The target was the tail terminator protein.

Target sequence: MNDQPPHLVQLGDAQTKVVKPLFDALPPTGWRVVTVEYRKAGSVAESKVAVTMDDGQTDIVKSPIDMIRAFKELRELMASQGNGAWLSVTLTAQPDGKCSFDYNYNELPNWTVQPTNETYIEDLAKYPRPADQIPDWYPRAN

Starting minibinder sequence: MSKEEKELKKLKKVLKKYKKESFKPEEKPKVKVEAIAKGGSYYVYIDEPDKPLYSTSADTAKEALKQIKKFVKKRKEEQ

Backbone model:
Amino acid sequence: MNDQPPHLVQLGDAQTKVVKPLFDALPPTGWRVVTVEYRKAGSVAESKVAVTMDDGQTDIVKSPIDMIRAFKELRELMASQGNGAWLSVTLTAQPDGKCSFDYNYNELPNWTVQPTNETYIEDLAKYPRPADQIPDWYPRAN
Amino acid sequence: MSKEEKELKKLKKVLKKYKKESFKPEEKPKVKVEAIAKGGSYYVYIDEPDKPLYSTSADTAKEALKQIKKFVKKRKEEQ
Repeated sequence: MNDQPPHLVQLGDAQTKVVKPLFDALPPTGWRVVTVEYRKAGSVAESKVAVTMDDGQTDIVKSPIDMIRAFKELRELMASQGNGAWLSVTLTAQPDGKCSFDYNYNELPNWTVQPTNETYIEDLAKYPRPADQIPDWYPRAN
Repeated sequence: MSKEEKELKKLKKVLKKYKKESFKPEEKPKVKVEAIAKGGSYYVYIDEPDKPLYSTSADTAKEALKQIKKFVKKRKEEQ
């Protein structure tokens, strides 16, 4: 018997560790939706937090460090299943606590600073996936 | 001093030089460059007072610095 919690429970806990610091960084009222983009390959990551206010204006909010750390841990947990690490995630949340995570395994993320091919190769070596699940654009070692 | 603290100090020194070289004199008082080391990773922000411009993290100070240098280069080319 595995002496760790089931994966689904671990996944829910890891997602909560992302969401809590995000909500702690938002104003208590006055906003409709928050969208977080987080992308990672190898050792490097980028993040962006965009909040749509009640008046429709979009503000960019500083990414909380504990949220960024929690995204890294979430990625490691999900990659432990043997099907690779997602390359980016979009988290959408509302003031009532409803949220959704949309994981991108296959498309090149919209990096501000593009990682090197070597970075992607190292990431795949650390977090392998079945060969038929590696996108065609993904850099390969010679 | 720990290895992480030494690496953060080096990163902060380079970022200070980068800010001096990369932003116009009228921008420098408004632009903040921040680096934080936590849990074996390095978090670097470039902010204006009222809005973030860039947020990156890396598992080494060297890689974090490379991200920032590339961002600076890209921003200069777009100016």

None of these binders was made or assayed, and all structures and effects on binding are computed predictions.

The first variant carried E63Q, in the binder's third helix, and the change was predicted to be tolerated. The glutamate had formed a hydrogen bond with target S43, whereas the glutamine rested against target V44. Binder S41 also lost its hydrogen bond to target K72. With no net benefit, the starting design remained the reference.

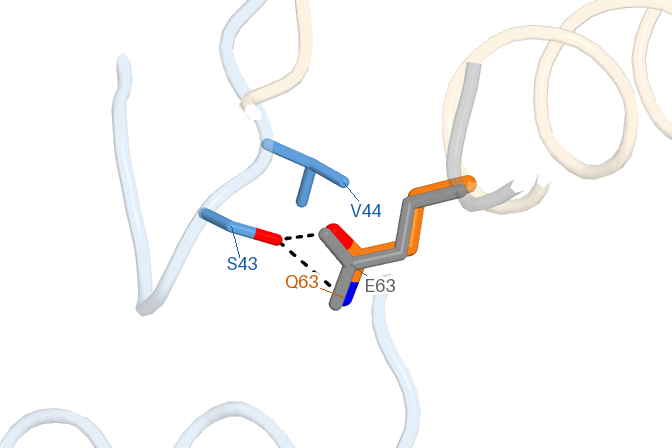
E63Q beside target S43 and V44, with the old side chain in gray, the new one in orange and target residues in blue. Only one of the repeated predictions is pictured each time, with dashes for its possible hydrogen bonds; the discussion ignores those that don't recur across predictions.

With K70L, further along that helix, predicted affinity increased. Both side chains lay against target V113, but leucine probably suited this nonpolar neighbor better than a charged lysine did. Elsewhere, binder D59 gained a salt bridge to target K40 and the backbone of binder K38 gained a hydrogen bond to target R69, while a few other contacts lapsed. This variant became the reference.

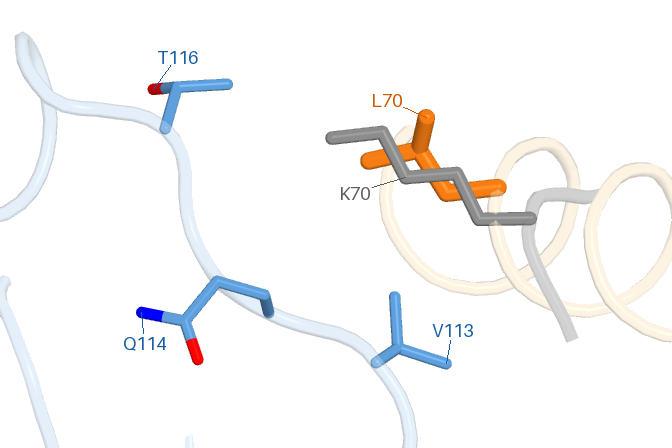
K70L with target V113, Q114 and T116.

D59N, in the loop after the binder's third strand, was predicted to be damaging. The aspartate had formed salt bridges with both K40 and K72 of the target. Asparagine preserved the backbone pairing with target S43 but made neither bridge, suggesting that the negative charge mattered here.

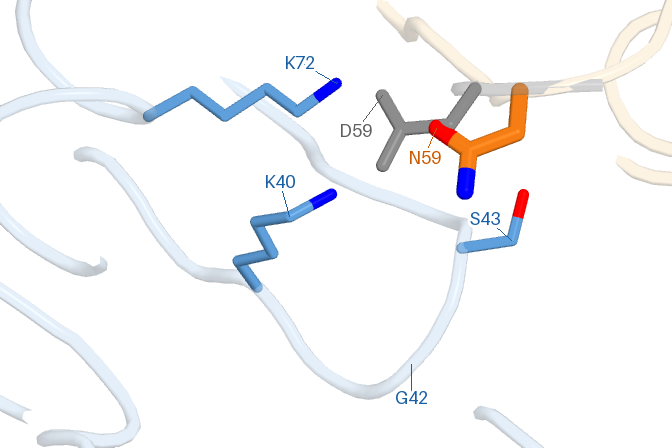
D59N among target K40, G42, S43 and K72.

Predicted affinity held about level with K74L, in the binder's third helix. Leucine still touched target T112 but could not reproduce the lysine's hydrogen bond to that residue's backbone. The bond therefore seemed to contribute little, and the reference stayed as it was.

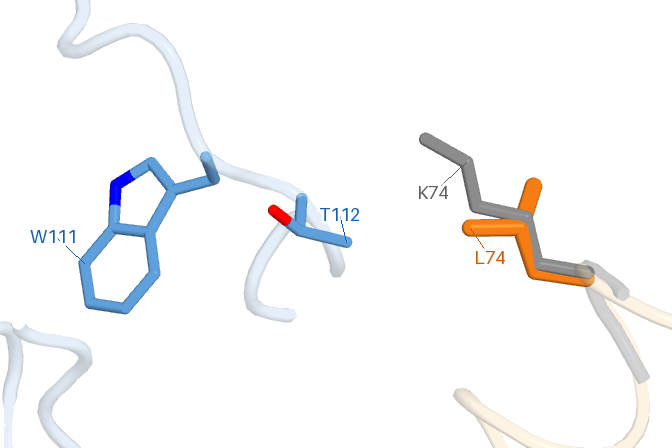
K74L next to target W111 and T112.

The next variant introduced Y45W on the binder's second strand, and the modelled interface was about as good as the reference's. Tryptophan retained the tyrosine's contact with target K62 and its hydrogen bond to the backbone of target S63. The larger ring also reached target I65, while binder K38 ceased to lie against target R69. The change was not kept.

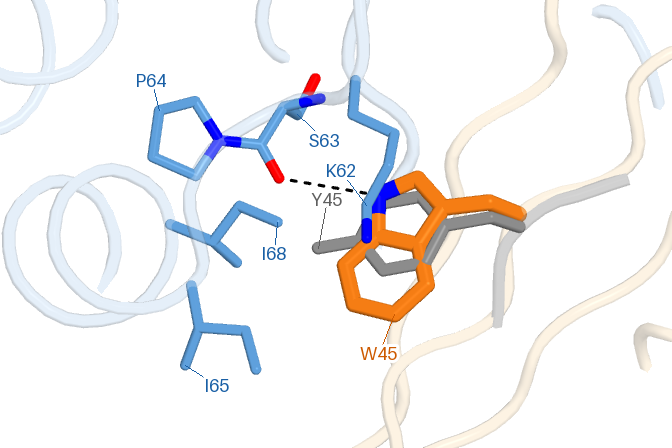
Y45W with target K62, S63, P64, I65 and I68.

T56S, on the binder's third strand, was predicted to be tolerated and was not adopted. Threonine had hydrogen-bonded to the backbone of target A45, whereas serine only grazed target A45 and E46. A new hydrogen bond from binder S55 to the backbone of target S63, and contact between binder F71 and target T112, may have compensated.

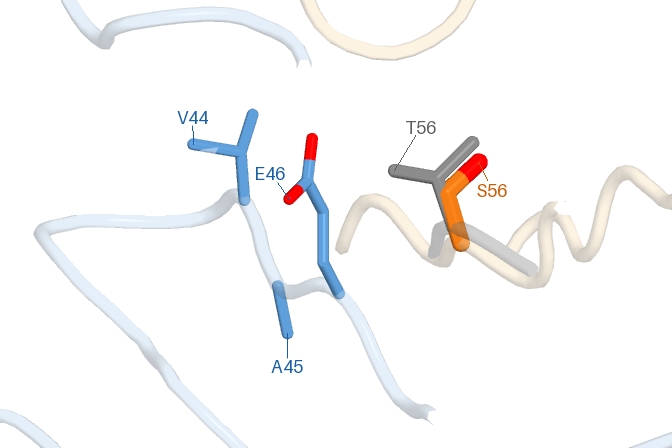
T56S alongside target V44, A45 and E46.

Q67Y, in the binder's third helix, left predicted affinity essentially unchanged. Tyrosine kept the contacts with target V44 and V113, reached P115, and hydrogen-bonded to target T119 and the backbone of T116. Against that, the glutamine's hydrogen bond to target E46 disappeared, as did the one from binder K74 to target T112. Gains and losses apparently cancelled, and glutamine stayed.

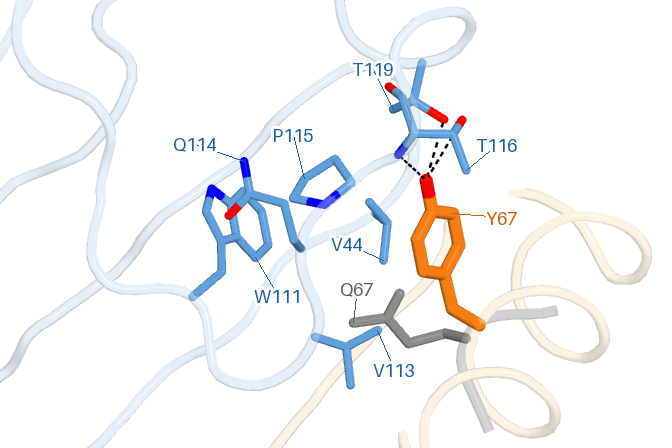
Q67Y with target V44, W111, V113, Q114, P115, T116 and T119.

In the loop before the binder's third strand, L53D was predicted to be tolerated. Leucine had leaned on target K62, and aspartate touched target I60 instead, forming no salt bridge with the lysine despite their opposite charges. Binder Y54 gained contact with target V113 and binder S55 a hydrogen bond to target S47, but the variant did not displace the reference.

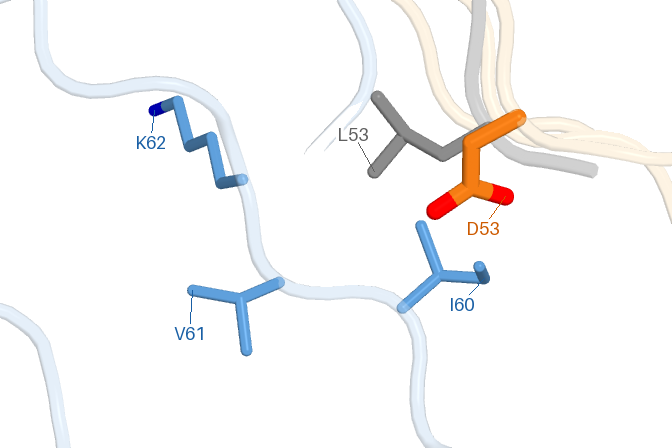
L53D near target I60, V61 and K62.

When S55Q was made on the binder's third strand, the modelled interface deteriorated. Glutamine maintained the backbone pairing with target S47, added contact with target K62 and S63, and hydrogen-bonded to the latter. However, binder K38 lost its backbone hydrogen bond to target R69, and binder D59 and K74 sat less snugly against target K72 and T112, respectively. Accommodating the longer side chain may have disturbed the wider fit.

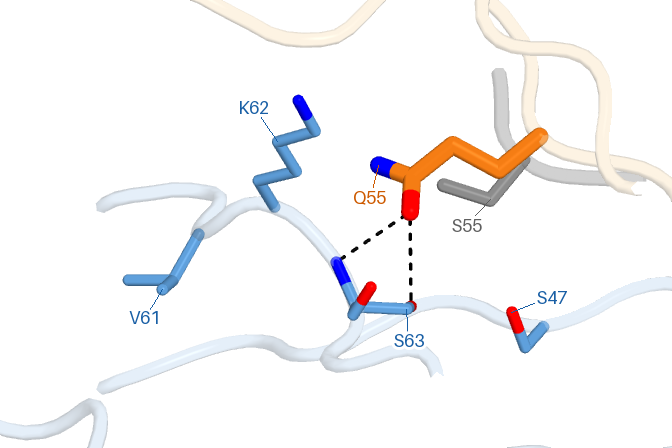
S55Q with target S47, V61, K62 and S63.

Y43E, on the binder's second strand, was predicted to be advantageous. The tyrosine had covered target I65, I68 and R69. Glutamate kept only I68 of these but formed a salt bridge with target K62, which lost its bridge to binder E34. Meanwhile, binder K38 settled against target I65 and D66, and binder A58 against target V44. These exchanges offered no single clear cause for the gain. The reference now carried Y43E/K70L.

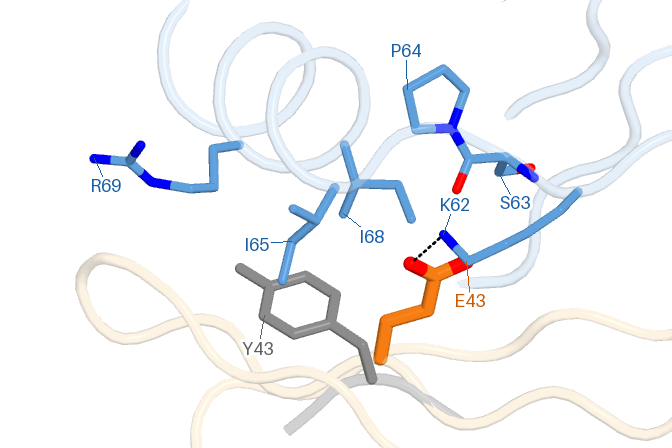
Y43E beside target K62, S63, P64, I65, I68 and R69.

With D59E, in the loop following the binder's third strand, predicted affinity decreased sharply. Glutamate held the salt bridge to target K40 and the backbone pairing with target S43, but it merely touched target K72, where aspartate had made a second bridge. Binder E63 also lost its hydrogen bond to target S43. Charge alone seemed insufficient, as one extra methylene probably misplaced the carboxylate between the two lysines.

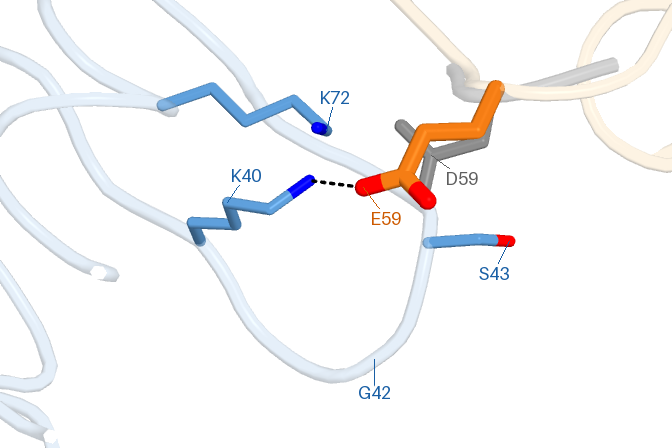
D59E among target K40, G42, S43 and K72.

The variant E43Y/D50N restored the second-strand tyrosine and neutralized a nearby binder loop residue, and the modelled interface improved. Tyrosine again covered target I65, I68 and R69, binder E34 recovered the salt bridge to target K62, and binder Y45 regained its hydrogen bond to the backbone of target S63. Both changes entered the reference. It now differed from the earlier K70L reference only by D50N, which pointed to a benefit from asparagine when tyrosine was present. The contacts did not explain this, since neither D50 nor N50 engaged the target consistently.

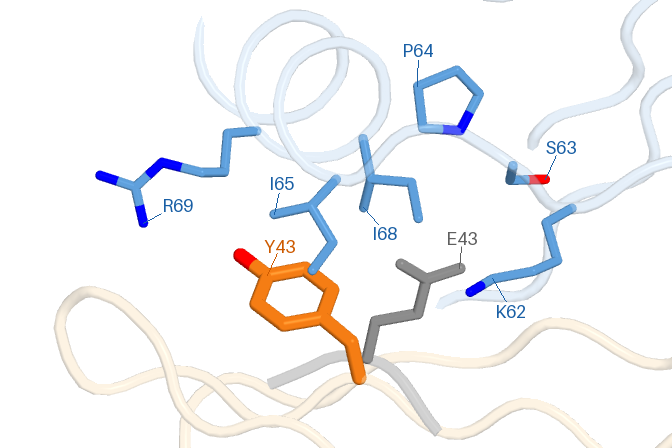
E43Y with target K62, S63, P64, I65, I68 and R69.

Y45L, on the binder's second strand, was predicted to be severely damaging. Leucine still met target K62 but lost the tyrosine's contact with target S63, including the hydrogen bond to its backbone, and new contacts elsewhere did not make up the deficit. That bond had also been absent in the favorable Y43E variant, so the loss of the broad aromatic ring was the likelier cause.

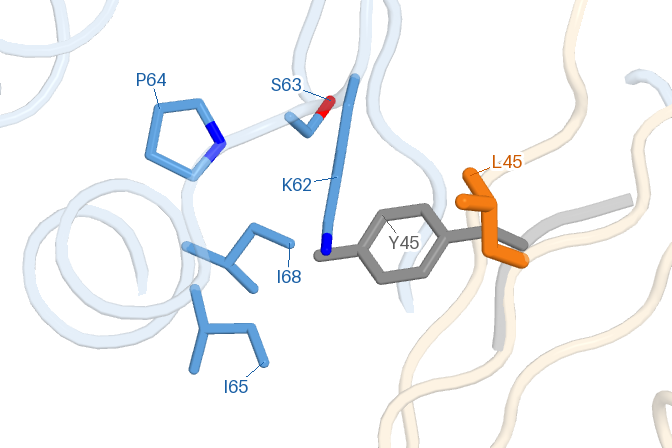
Y45L near target K62, S63, P64, I65 and I68.

On the same strand, Y43F made little difference to predicted affinity. Phenylalanine lay across target I65, I68 and R69 just as tyrosine had, which suggested that the hydroxyl was dispensable on this largely nonpolar patch. The reference kept its tyrosine.

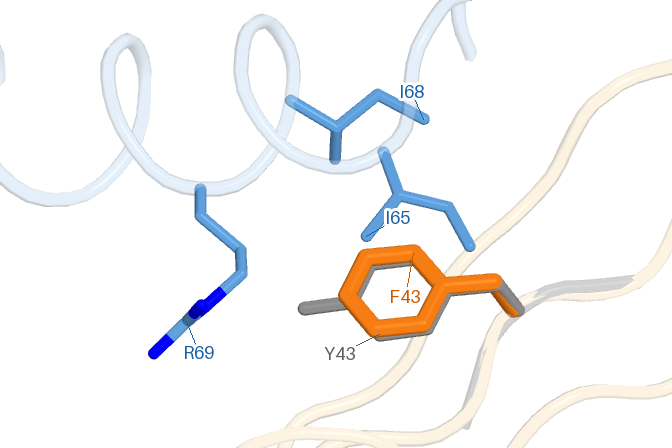
Y43F against target I65, I68 and R69.

The charge reversal K38E, on the binder's first strand, was predicted to be tolerated. Lysine had formed a salt bridge with target D66. Glutamate bridged to target R69 instead, while sitting close to the like charge of D66. Because this target helix presents both charges, either side chain could apparently find a partner. The change was not carried forward.

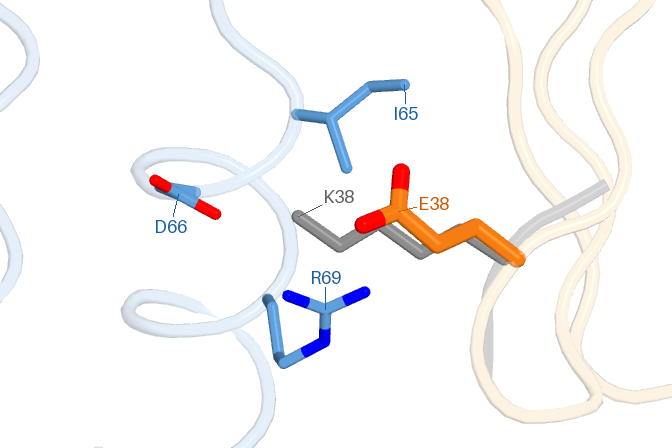
K38E with target I65, D66 and R69.

With Y54S, on the binder's third strand, the modelled interface deteriorated greatly. Tyrosine had rested against target E46 and T112 and hydrogen-bonded to E46, whereas serine made no lasting contact. Hydrogen bonds from binder T56 to the backbone of target A45 and from binder Q67 to target E46 vanished too. The ring probably filled the space between the target's strand and its T112 loop, steadying the neighboring interactions.

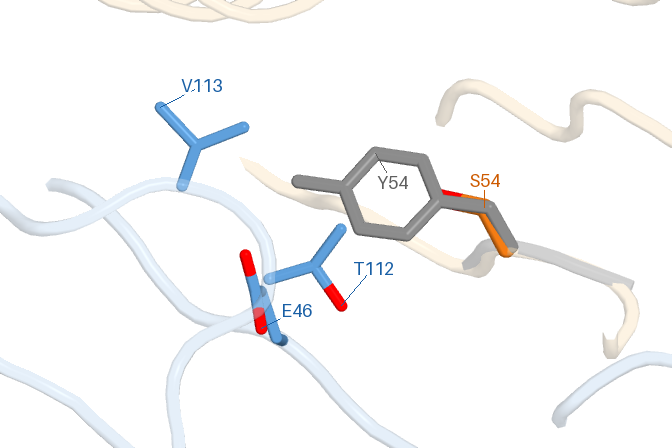
Y54S beside target E46, T112 and V113.

The best design overall was the reference carrying D50N/K70L, whose predicted affinity was far higher than that of the starting binder and whose interface was modelled with confidence.

Final sequence: MSKEEKELKKLKKVLKKYKKESFKPEEKPKVKVEAIAKGGSYYVYIDEPNKPLYSTSADTAKEALKQIKLFVKKRKEEQ

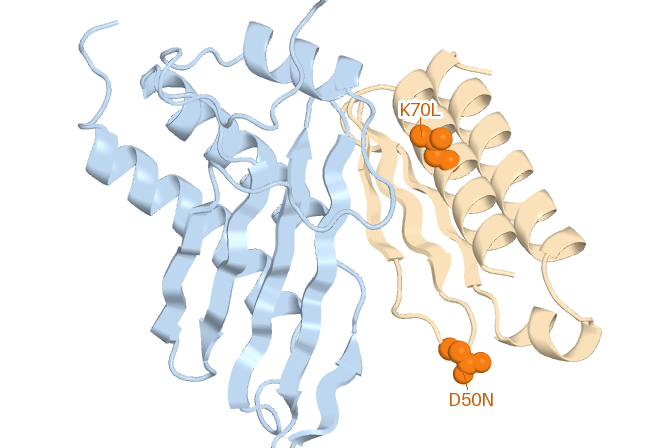
The final complex, with the target in pale blue, the binder in pale orange and the side chains changed by D50N/K70L as orange spheres.

Taken together, the predictions favored a binder whose S55, S57 and D59 paired backbone to backbone with target S47, A45 and S43. Along this edge, they preferred tyrosine at binder position 54 to span target E46 and T112, a small serine at 55, and aspartate at 59 to bridge both K40 and K72 of the target. Binder position 45 called for an aromatic side chain, tyrosine or tryptophan, against target K62 and S63. Leucine was preferred to lysine at binder position 70, facing target V113, and asparagine appeared helpful at binder position 50 without any steady contact.

Binder position 43 was more flexible, accepting either a ring over target I65, I68 and R69 or a glutamate paired with target K62. Binder positions 38, 53, 56, 63, 67 and 74 each tolerated the one alternative tried. The predictions argued against replacing the rings at 45 and 54 with smaller side chains, neutralizing or lengthening the aspartate at 59, and enlarging the serine at 55 to glutamine, even though that added local contacts.